# Side-chain substitutions in a minibinder against a SET domain-containing protein

The target is a SET domain-containing protein from the Parcubacteria group.

Target sequence: MQKAKQDILKNLENTYCRIRTSKINGVGVFAIKDIPKGINPFNKAKAQGWQKFKISELRFLDKEVFKMVEAFFTIQKDNTIYIPKGGLNEMNISYIMNDSFKPNVKMAKDEVNFITLRKINKGEELTVSYETYLEK

Starting minibinder sequence: SDFRSVIIESEEDGWLYKVSVDADDDDEEIAEAIADVVEEILSGEDPAAIVAELFAQLVELMANSDGEDSVSVTVDGITATLINN

Here is the predicted structure of the unmutated complex.
């Protein structure tokens, strides 16, 4: 009980980012304090589960739900898609990061965590390269 | 980046789990993370034998594969991959 509250407070103290209106596009993710190079600026996942779907299994969904699924989750080469157990309602703010040809964040090899490519100063927008998701 | 991840995948059930571990986490912490995921995949069946085998093989592969980004083993349709990030 006391430990559970302390764990929550630690997570809150490790908050580096917030959302704001972006000059790049729509809404973006911004540093609220200096962020060191080489760390995950978002909560490190302890355990997250996904299920694998064929795209055809999702055709019955509402059109707007399906569009969001396609926009936020990556379709694999075999026309399958991994959907997180929490669905769209449990997405974190890292999904809101805008694209940049000179990003300051990359996705880790595990395809869950992110890694800052350099020190990010307070007030800077965090960005990723969408090319790393698409793999040319 | 000084952290590692364990990916647990069950081909029959289609579950994919990703678990972050710190670079200096010990074997017990890694084994515990794997056990929690395997127990969920098995729907409450005892994961101990599968976890022990997965972990033993992962440790052996890591010891023999210095410098690789990842190593992977499969036991009873459950695949565990240890990734250096």

Every structure and outcome here is a computed prediction rather than a laboratory measurement.

## K18P and S20L

Together, K18P and S20L in the binder's second strand are predicted to weaken binding. Originally, K18 pairs its backbone with target Q48, lies against target W50 and V112, and forms a salt bridge with target E111, while S20 hydrogen-bonds to target N113. Proline lacks a backbone NH and leucine a hydroxyl, but the candidate cannot be placed reliably enough to blame either. The starting design remains the running best.

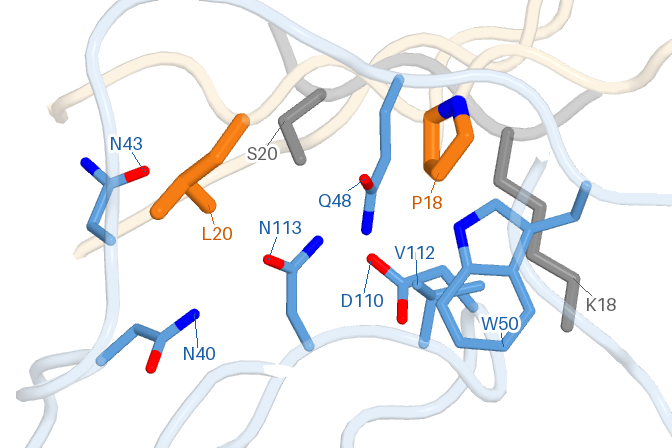
K18P and S20L, with old side chains in gray, new ones in orange, and target residues including Q48, W50 and N113 in blue. The close-ups each come from a single predicted structure, whose polar contacts are dashed; the text counts only contacts that most of the models share.

## Y17L and D22Q

Predicted binding is reduced by Y17L with D22Q. The second-strand tyrosine rests on target Q48 and G49, and the loop aspartate pairs with target K44. Losing that charge pair may matter, but the substitutions are not separated and the new binding geometry is uncertain. Neither is kept.

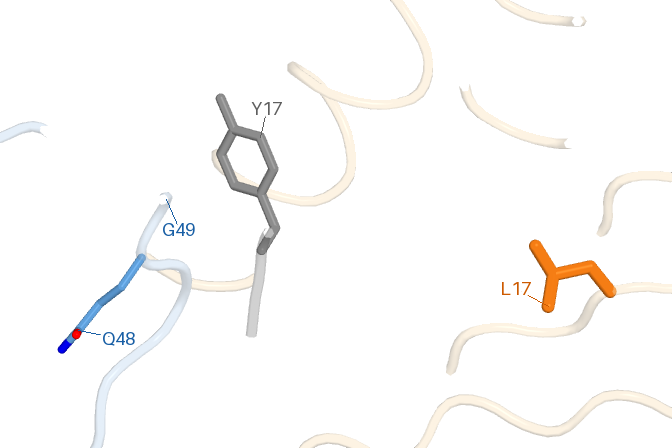
Y17L, overlaid on the earlier design's pose, beside target Q48 and G49.

## E40S

E40S, in the binder's first helix, is predicted to diminish binding. The glutamate forms a salt bridge with target K85, and serine may be too short to offer a polar contact in its place. No dependable arrangement of the complex emerges to confirm this, and E40 stays.

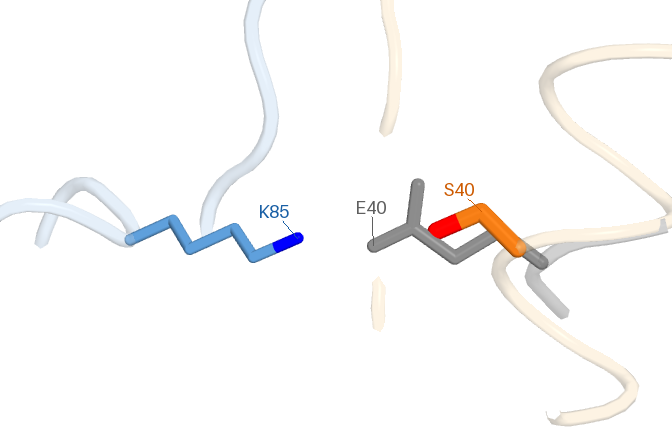
E40S shown with target K85.

## D22I and N85D

The loop substitutions D22I and N85D are predicted to weaken binding. Isoleucine cannot keep the salt bridge to target K44, and an aspartate side chain cannot donate the hydrogen bonds that N85 gives to the target backbone at K109 and D110. Either loss could contribute, although the candidate's placement is unresolved. Both substitutions are dropped.

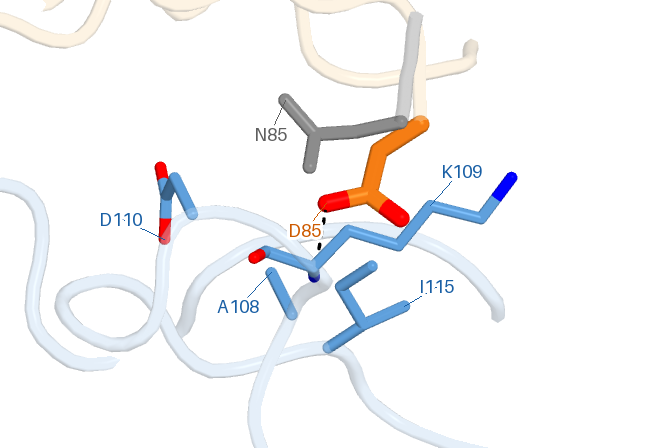
N85D with target A108, K109, D110 and I115.

## Y17K

Predicted binding is essentially unchanged by Y17K. Like tyrosine, lysine lies along target Q48 and G49, which suggests that its long methylene chain can stand in for the ring. Added contacts, from binder F3 to target K44 and binder D69 to target K109, bring no clear advantage, so Y17 is retained.

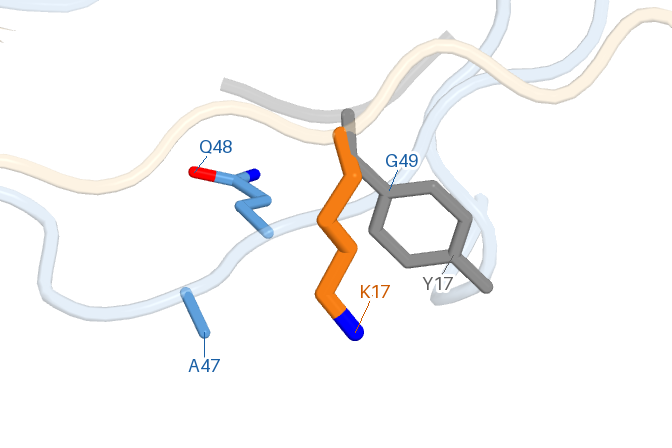
Y17K alongside target A47, Q48 and G49.

## K18N and N84G

Combining K18N with N84G is predicted to diminish binding. Asparagine has neither lysine's reach across target W50 and V112 nor its charge for target E111. Binder N84 only grazes target K109, though glycine could loosen the terminal loop. Without a trustworthy model of the complex, these remain possibilities, and the starting design stands.

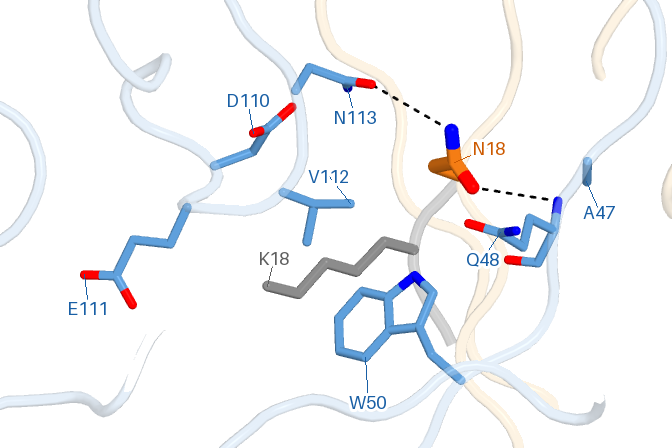
K18N amid target residues including Q48, W50, E111 and V112.

## F3Y and G14Y

With F3Y and G14Y, predicted binding is reduced. F3, in the binder's N-terminal loop, sits against target N113 and I115, while G14 in the second strand skims target W50, Q51 and K52. The added hydroxyl or the bulk at position 14 might fit poorly, but the candidate's position is too uncertain to tell. Neither is carried forward.

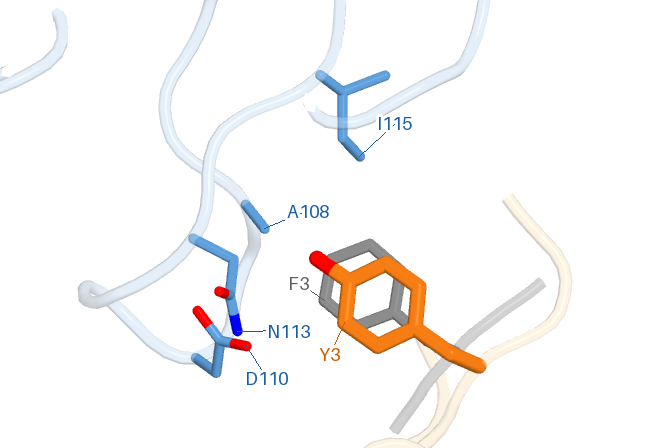
F3Y with target A108, D110, N113 and I115.

## E40D

E40D leaves predicted binding about the same. The shorter acid hardly reaches target K85, so the original salt bridge appears dispensable, and its loss alone is unlikely to explain the serine result. The running best is still the starting design.

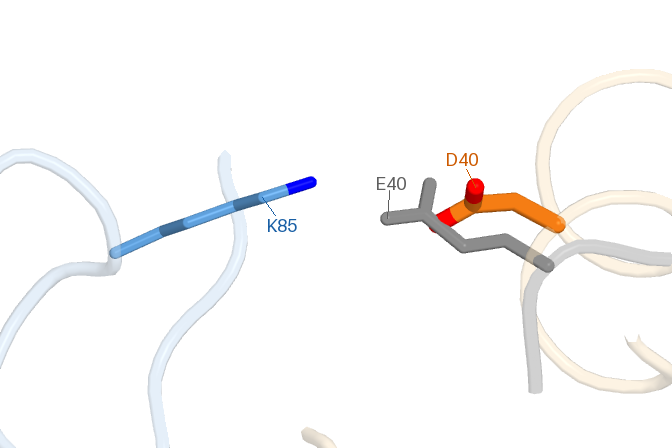
E40D shown with target K85.

## F3M and S20L

F3M with S20L is predicted to strengthen binding. Methionine keeps the contacts with target N113 and I115 and extends to I39 and N40, perhaps because a flexible chain follows this surface better than a ring. Binder position 20 exchanges its contacts with target K44 and N113 for backbone pairing with K46.

Elsewhere, binder D25 and A33 engage target K46 and binder L16 meets target W50, while binder D22 loses its salt bridge. The gain cannot be assigned to either substitution alone, and both enter the new running best.

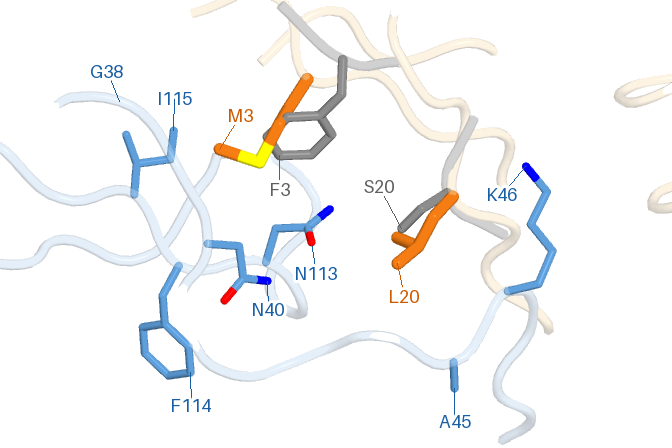
F3M and S20L with target residues including N40, K46, N113 and I115.

## G14D

G14D is predicted to weaken binding. In the running best, G14 pairs its backbone with target K52. Aspartate preserves that pairing and leans on the lysine without forming a salt bridge, while binder Y17 loses touch with target Q48. Aspartate, generally a poor strand former, may disturb the neighbouring contacts, and glycine is kept.

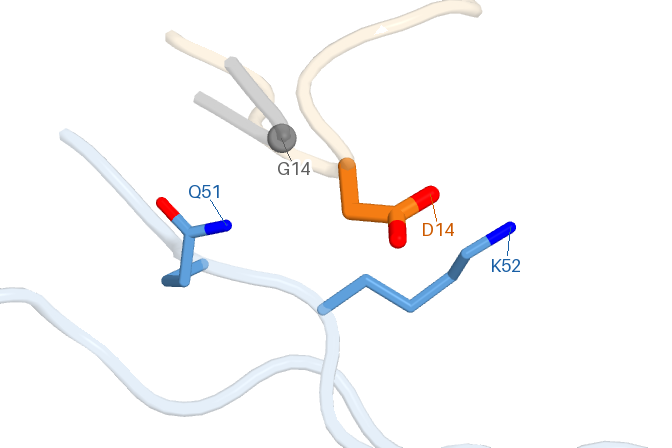
G14D beside target Q51 and K52.

## Y17H

Predicted binding is reduced by Y17H. Histidine touches target G49 but no longer Q48, and binder L20 and A33 each give up a contact with target K46. Since lysine earlier spans both Q48 and G49 without penalty, reach seems to matter more here than aromatic character. Tyrosine stays.

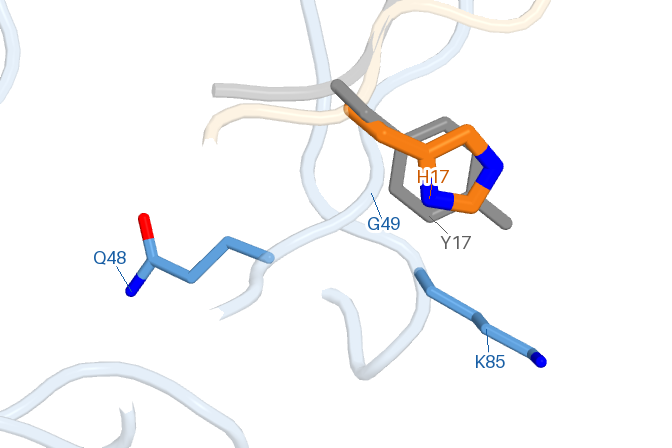
Y17H with target Q48, G49 and K85.

## D13S and K18P

D13S and K18P together are predicted to boost binding. In the loop before the second strand, serine keeps aspartate's backbone hydrogen bond to target Q51. Proline gives up the pairing with target Q48, but nestles against W50, D110 and V112 and makes a backbone hydrogen bond to N113. Binder I7, Y17 and L20 gain contacts with target D110, A47 and N40, respectively, while some others lapse, including binder L16's side-chain contact with target W50.

A compact ring plausibly suits this partly nonpolar patch, although D13S may share the credit. The candidate becomes the running best. It contains both substitutions of the unfavorable first candidate, so their effect appears to depend on the surrounding sequence.

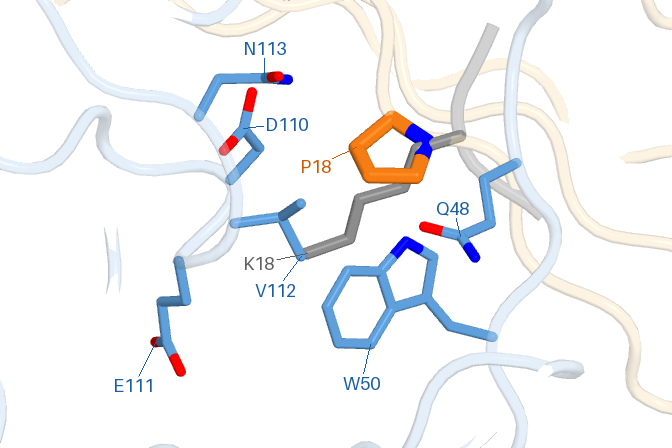
K18P among target residues including W50, D110, V112 and N113.

## L16A and Y17P

L16A with Y17P is predicted to weaken binding severely. L16 pairs its backbone with target W50 and touches Y82, whereas alanine holds no lasting contact. Proline at binder position 17 leaves target Q48 and G49 and lies against A47 and W50. Binder W15 takes over the pairing with W50 and abandons target G49, Q51 and K85, suggesting that the strand has slipped out of register. The pair is discarded.

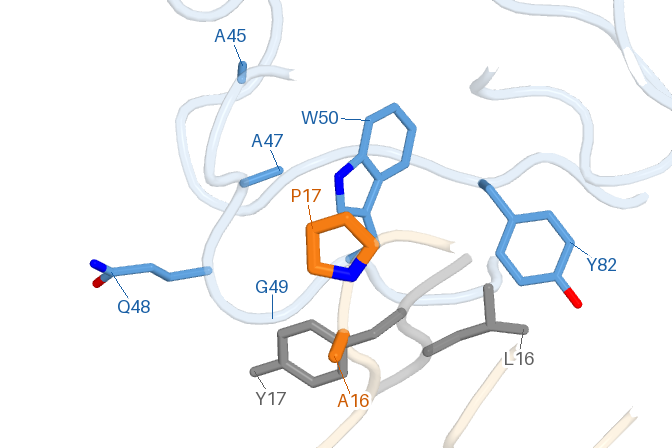
L16A and Y17P with target residues including A47, G49, W50 and Y82.

## L16Y

Predicted binding is greatly improved by L16Y. Tyrosine retains the backbone pairing with target W50 and the contact with Y82, adds side-chain packing against W50, and hydrogen-bonds to the target backbone at D110. It probably suits the site because its ring meets aromatic neighbours while its hydroxyl finds a polar partner.

At the N-terminus, binder D2 gains contacts with target G38 and I115 and a salt bridge to K106, as binder M3 releases I115. Y16 joins the running best.

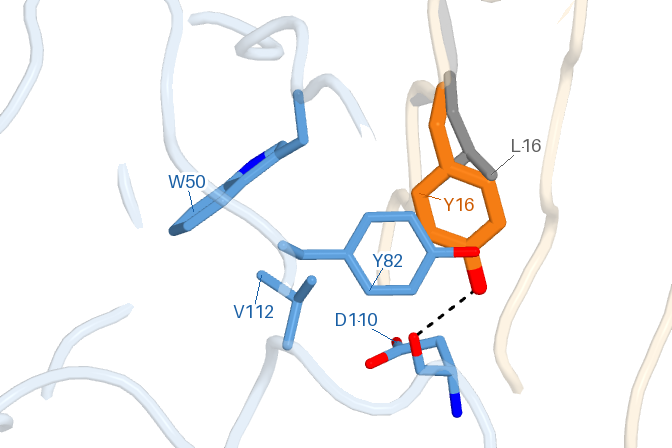
L16Y with target W50, Y82, D110 and V112.

## M3N

M3N is predicted to diminish binding sharply. Methionine pairs its backbone with target G38 and rests on I39, but asparagine offers only a hydrogen bond to the G38 backbone. Binder D2 also loses its contacts, and a new salt bridge from binder E40 to target K46 does not compensate. A short polar amide is probably a poor partner for the target's isoleucine, and M3 is retained.

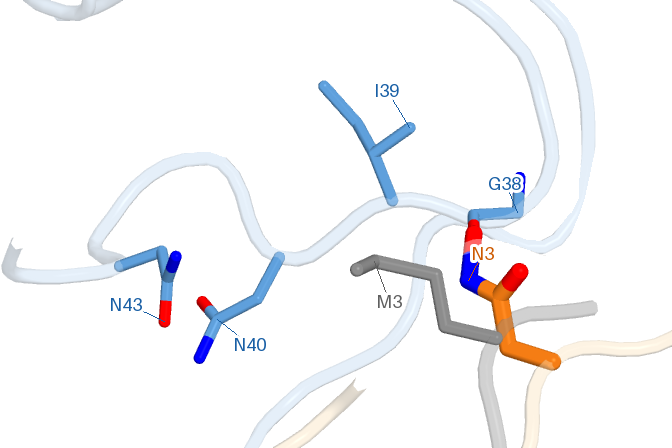
M3N near target G38, I39, N40 and N43.

## M3F and V19T

Predicted binding is greatly reduced by M3F with V19T. Phenylalanine touches target G38 and I39 without the backbone pairing, while binder D2 loses target K106 and I115, and binder N85 loses target A108. Position 19, in the second strand, has only glancing contact before or after. The rigid ring may displace the N-terminal loop, but an effect of threonine cannot be excluded. Neither is kept.

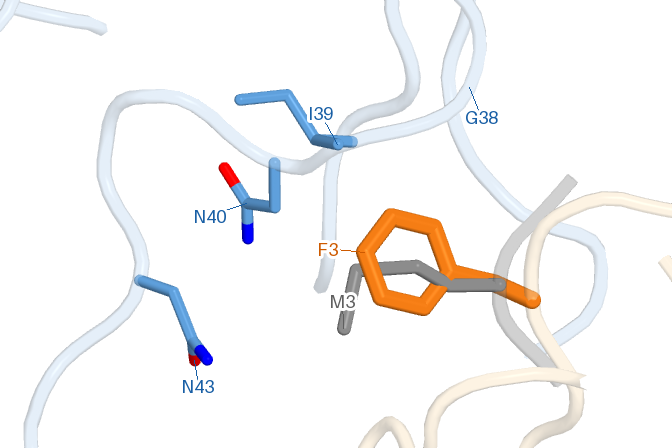
M3F near target G38, I39, N40 and N43.

## D2N and E40Q

D2N with E40Q makes little difference to predicted binding. Binder position 2 disengages from target G38, K106 and I115, and binder M3 loses its backbone pairing. Meanwhile, binder Q40 and D36 hydrogen-bond to the target backbone at A47, and D36 forms a salt bridge with target K46. Either the gains offset the losses or these contacts count for little. The running best is unchanged.

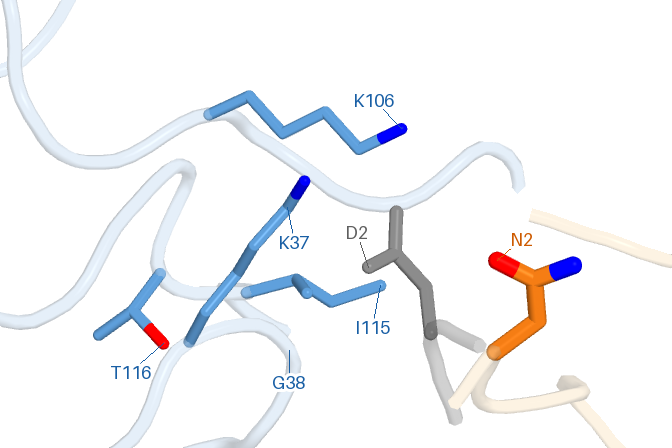
D2N with target residues including G38, K106 and I115.

## D36S

Predicted binding is about the same with D36S. Neither the running best's aspartate nor the serine keeps a persistent target contact from this first-helix position, which probably explains the tolerance. The substitution is not adopted.

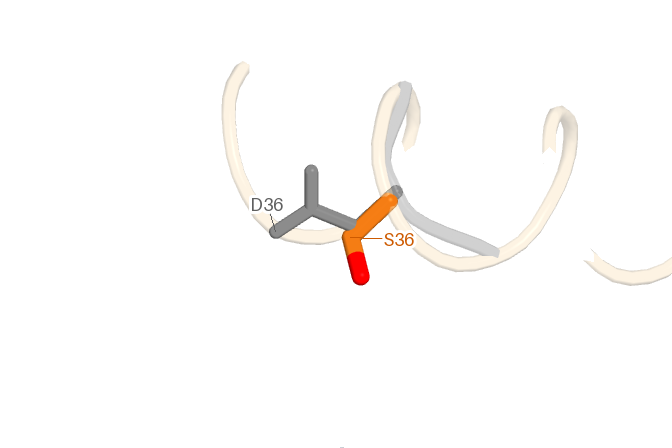
D36S, with no target residue near enough to draw.

## A35R

A35R, also in the first helix, leaves predicted binding essentially unchanged. Neither alanine nor arginine engages the target steadily, so the added size and charge appear to find no partner. Alanine stays.

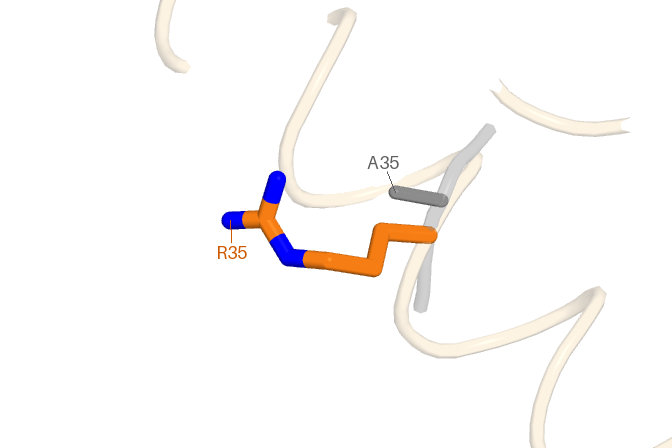
A35R, with no target residue within drawing range.

## The design with F3M, D13S, L16Y, K18P and S20L

The best design overall carries these five substitutions. Its interface is modelled with confidence, and its predicted binding is far stronger than that of the starting design.

Final sequence: SDMRSVIIESEESGWYYPVLVDADDDDEEIAEAIADVVEEILSGEDPAAIVAELFAQLVELMANSDGEDSVSVTVDGITATLINN

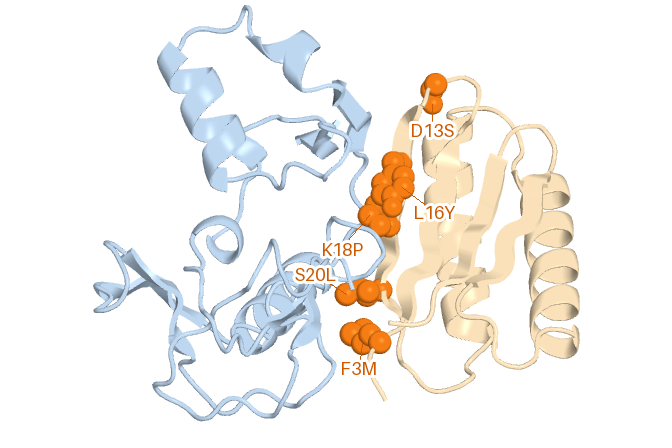
The whole final complex, with the target in pale blue, the binder in pale orange, and side chains that differ from the start as orange spheres.

## What the target wants from a binder

The predictions favor an interface built on the binder's second strand, lying along target A47 to Q51. Binder W15 covers target G49, W50, Q51 and K85. Tyrosine at binder position 16, the only substitution to improve predicted binding alone, combines aromatic contact with target W50 and Y82 and a hydrogen bond to the D110 backbone. Position 17 appears to need the reach of tyrosine or lysine to span target Q48 and G49. Proline at 18 fits against target W50 and V112, and leucine at 20 against target N40, N113 and I115, though each is favored only in combination with other substitutions.

Around this strand, the predictions favor flexible, nonpolar methionine at binder position 3, beside target I39. Binder S5, I7, D69 and I83 to N85 hold the target loop from A108 to D110, where a hydrogen-bond donor at position 85 seems worth keeping. Helix positions 35 and 36 tolerate the changes tried, and position 40 accepts aspartate or, alongside D2N, glutamine.

The predictions disfavor asparagine at binder position 3, aspartate at 14, histidine at 17 and serine at 40. On the less certain evidence of paired substitutions, they also disfavor aromatic rings at 3 and alanine at 16 with proline at 17. Overall, they appear to reward a well-packed strand held in register more consistently than any individual salt bridge.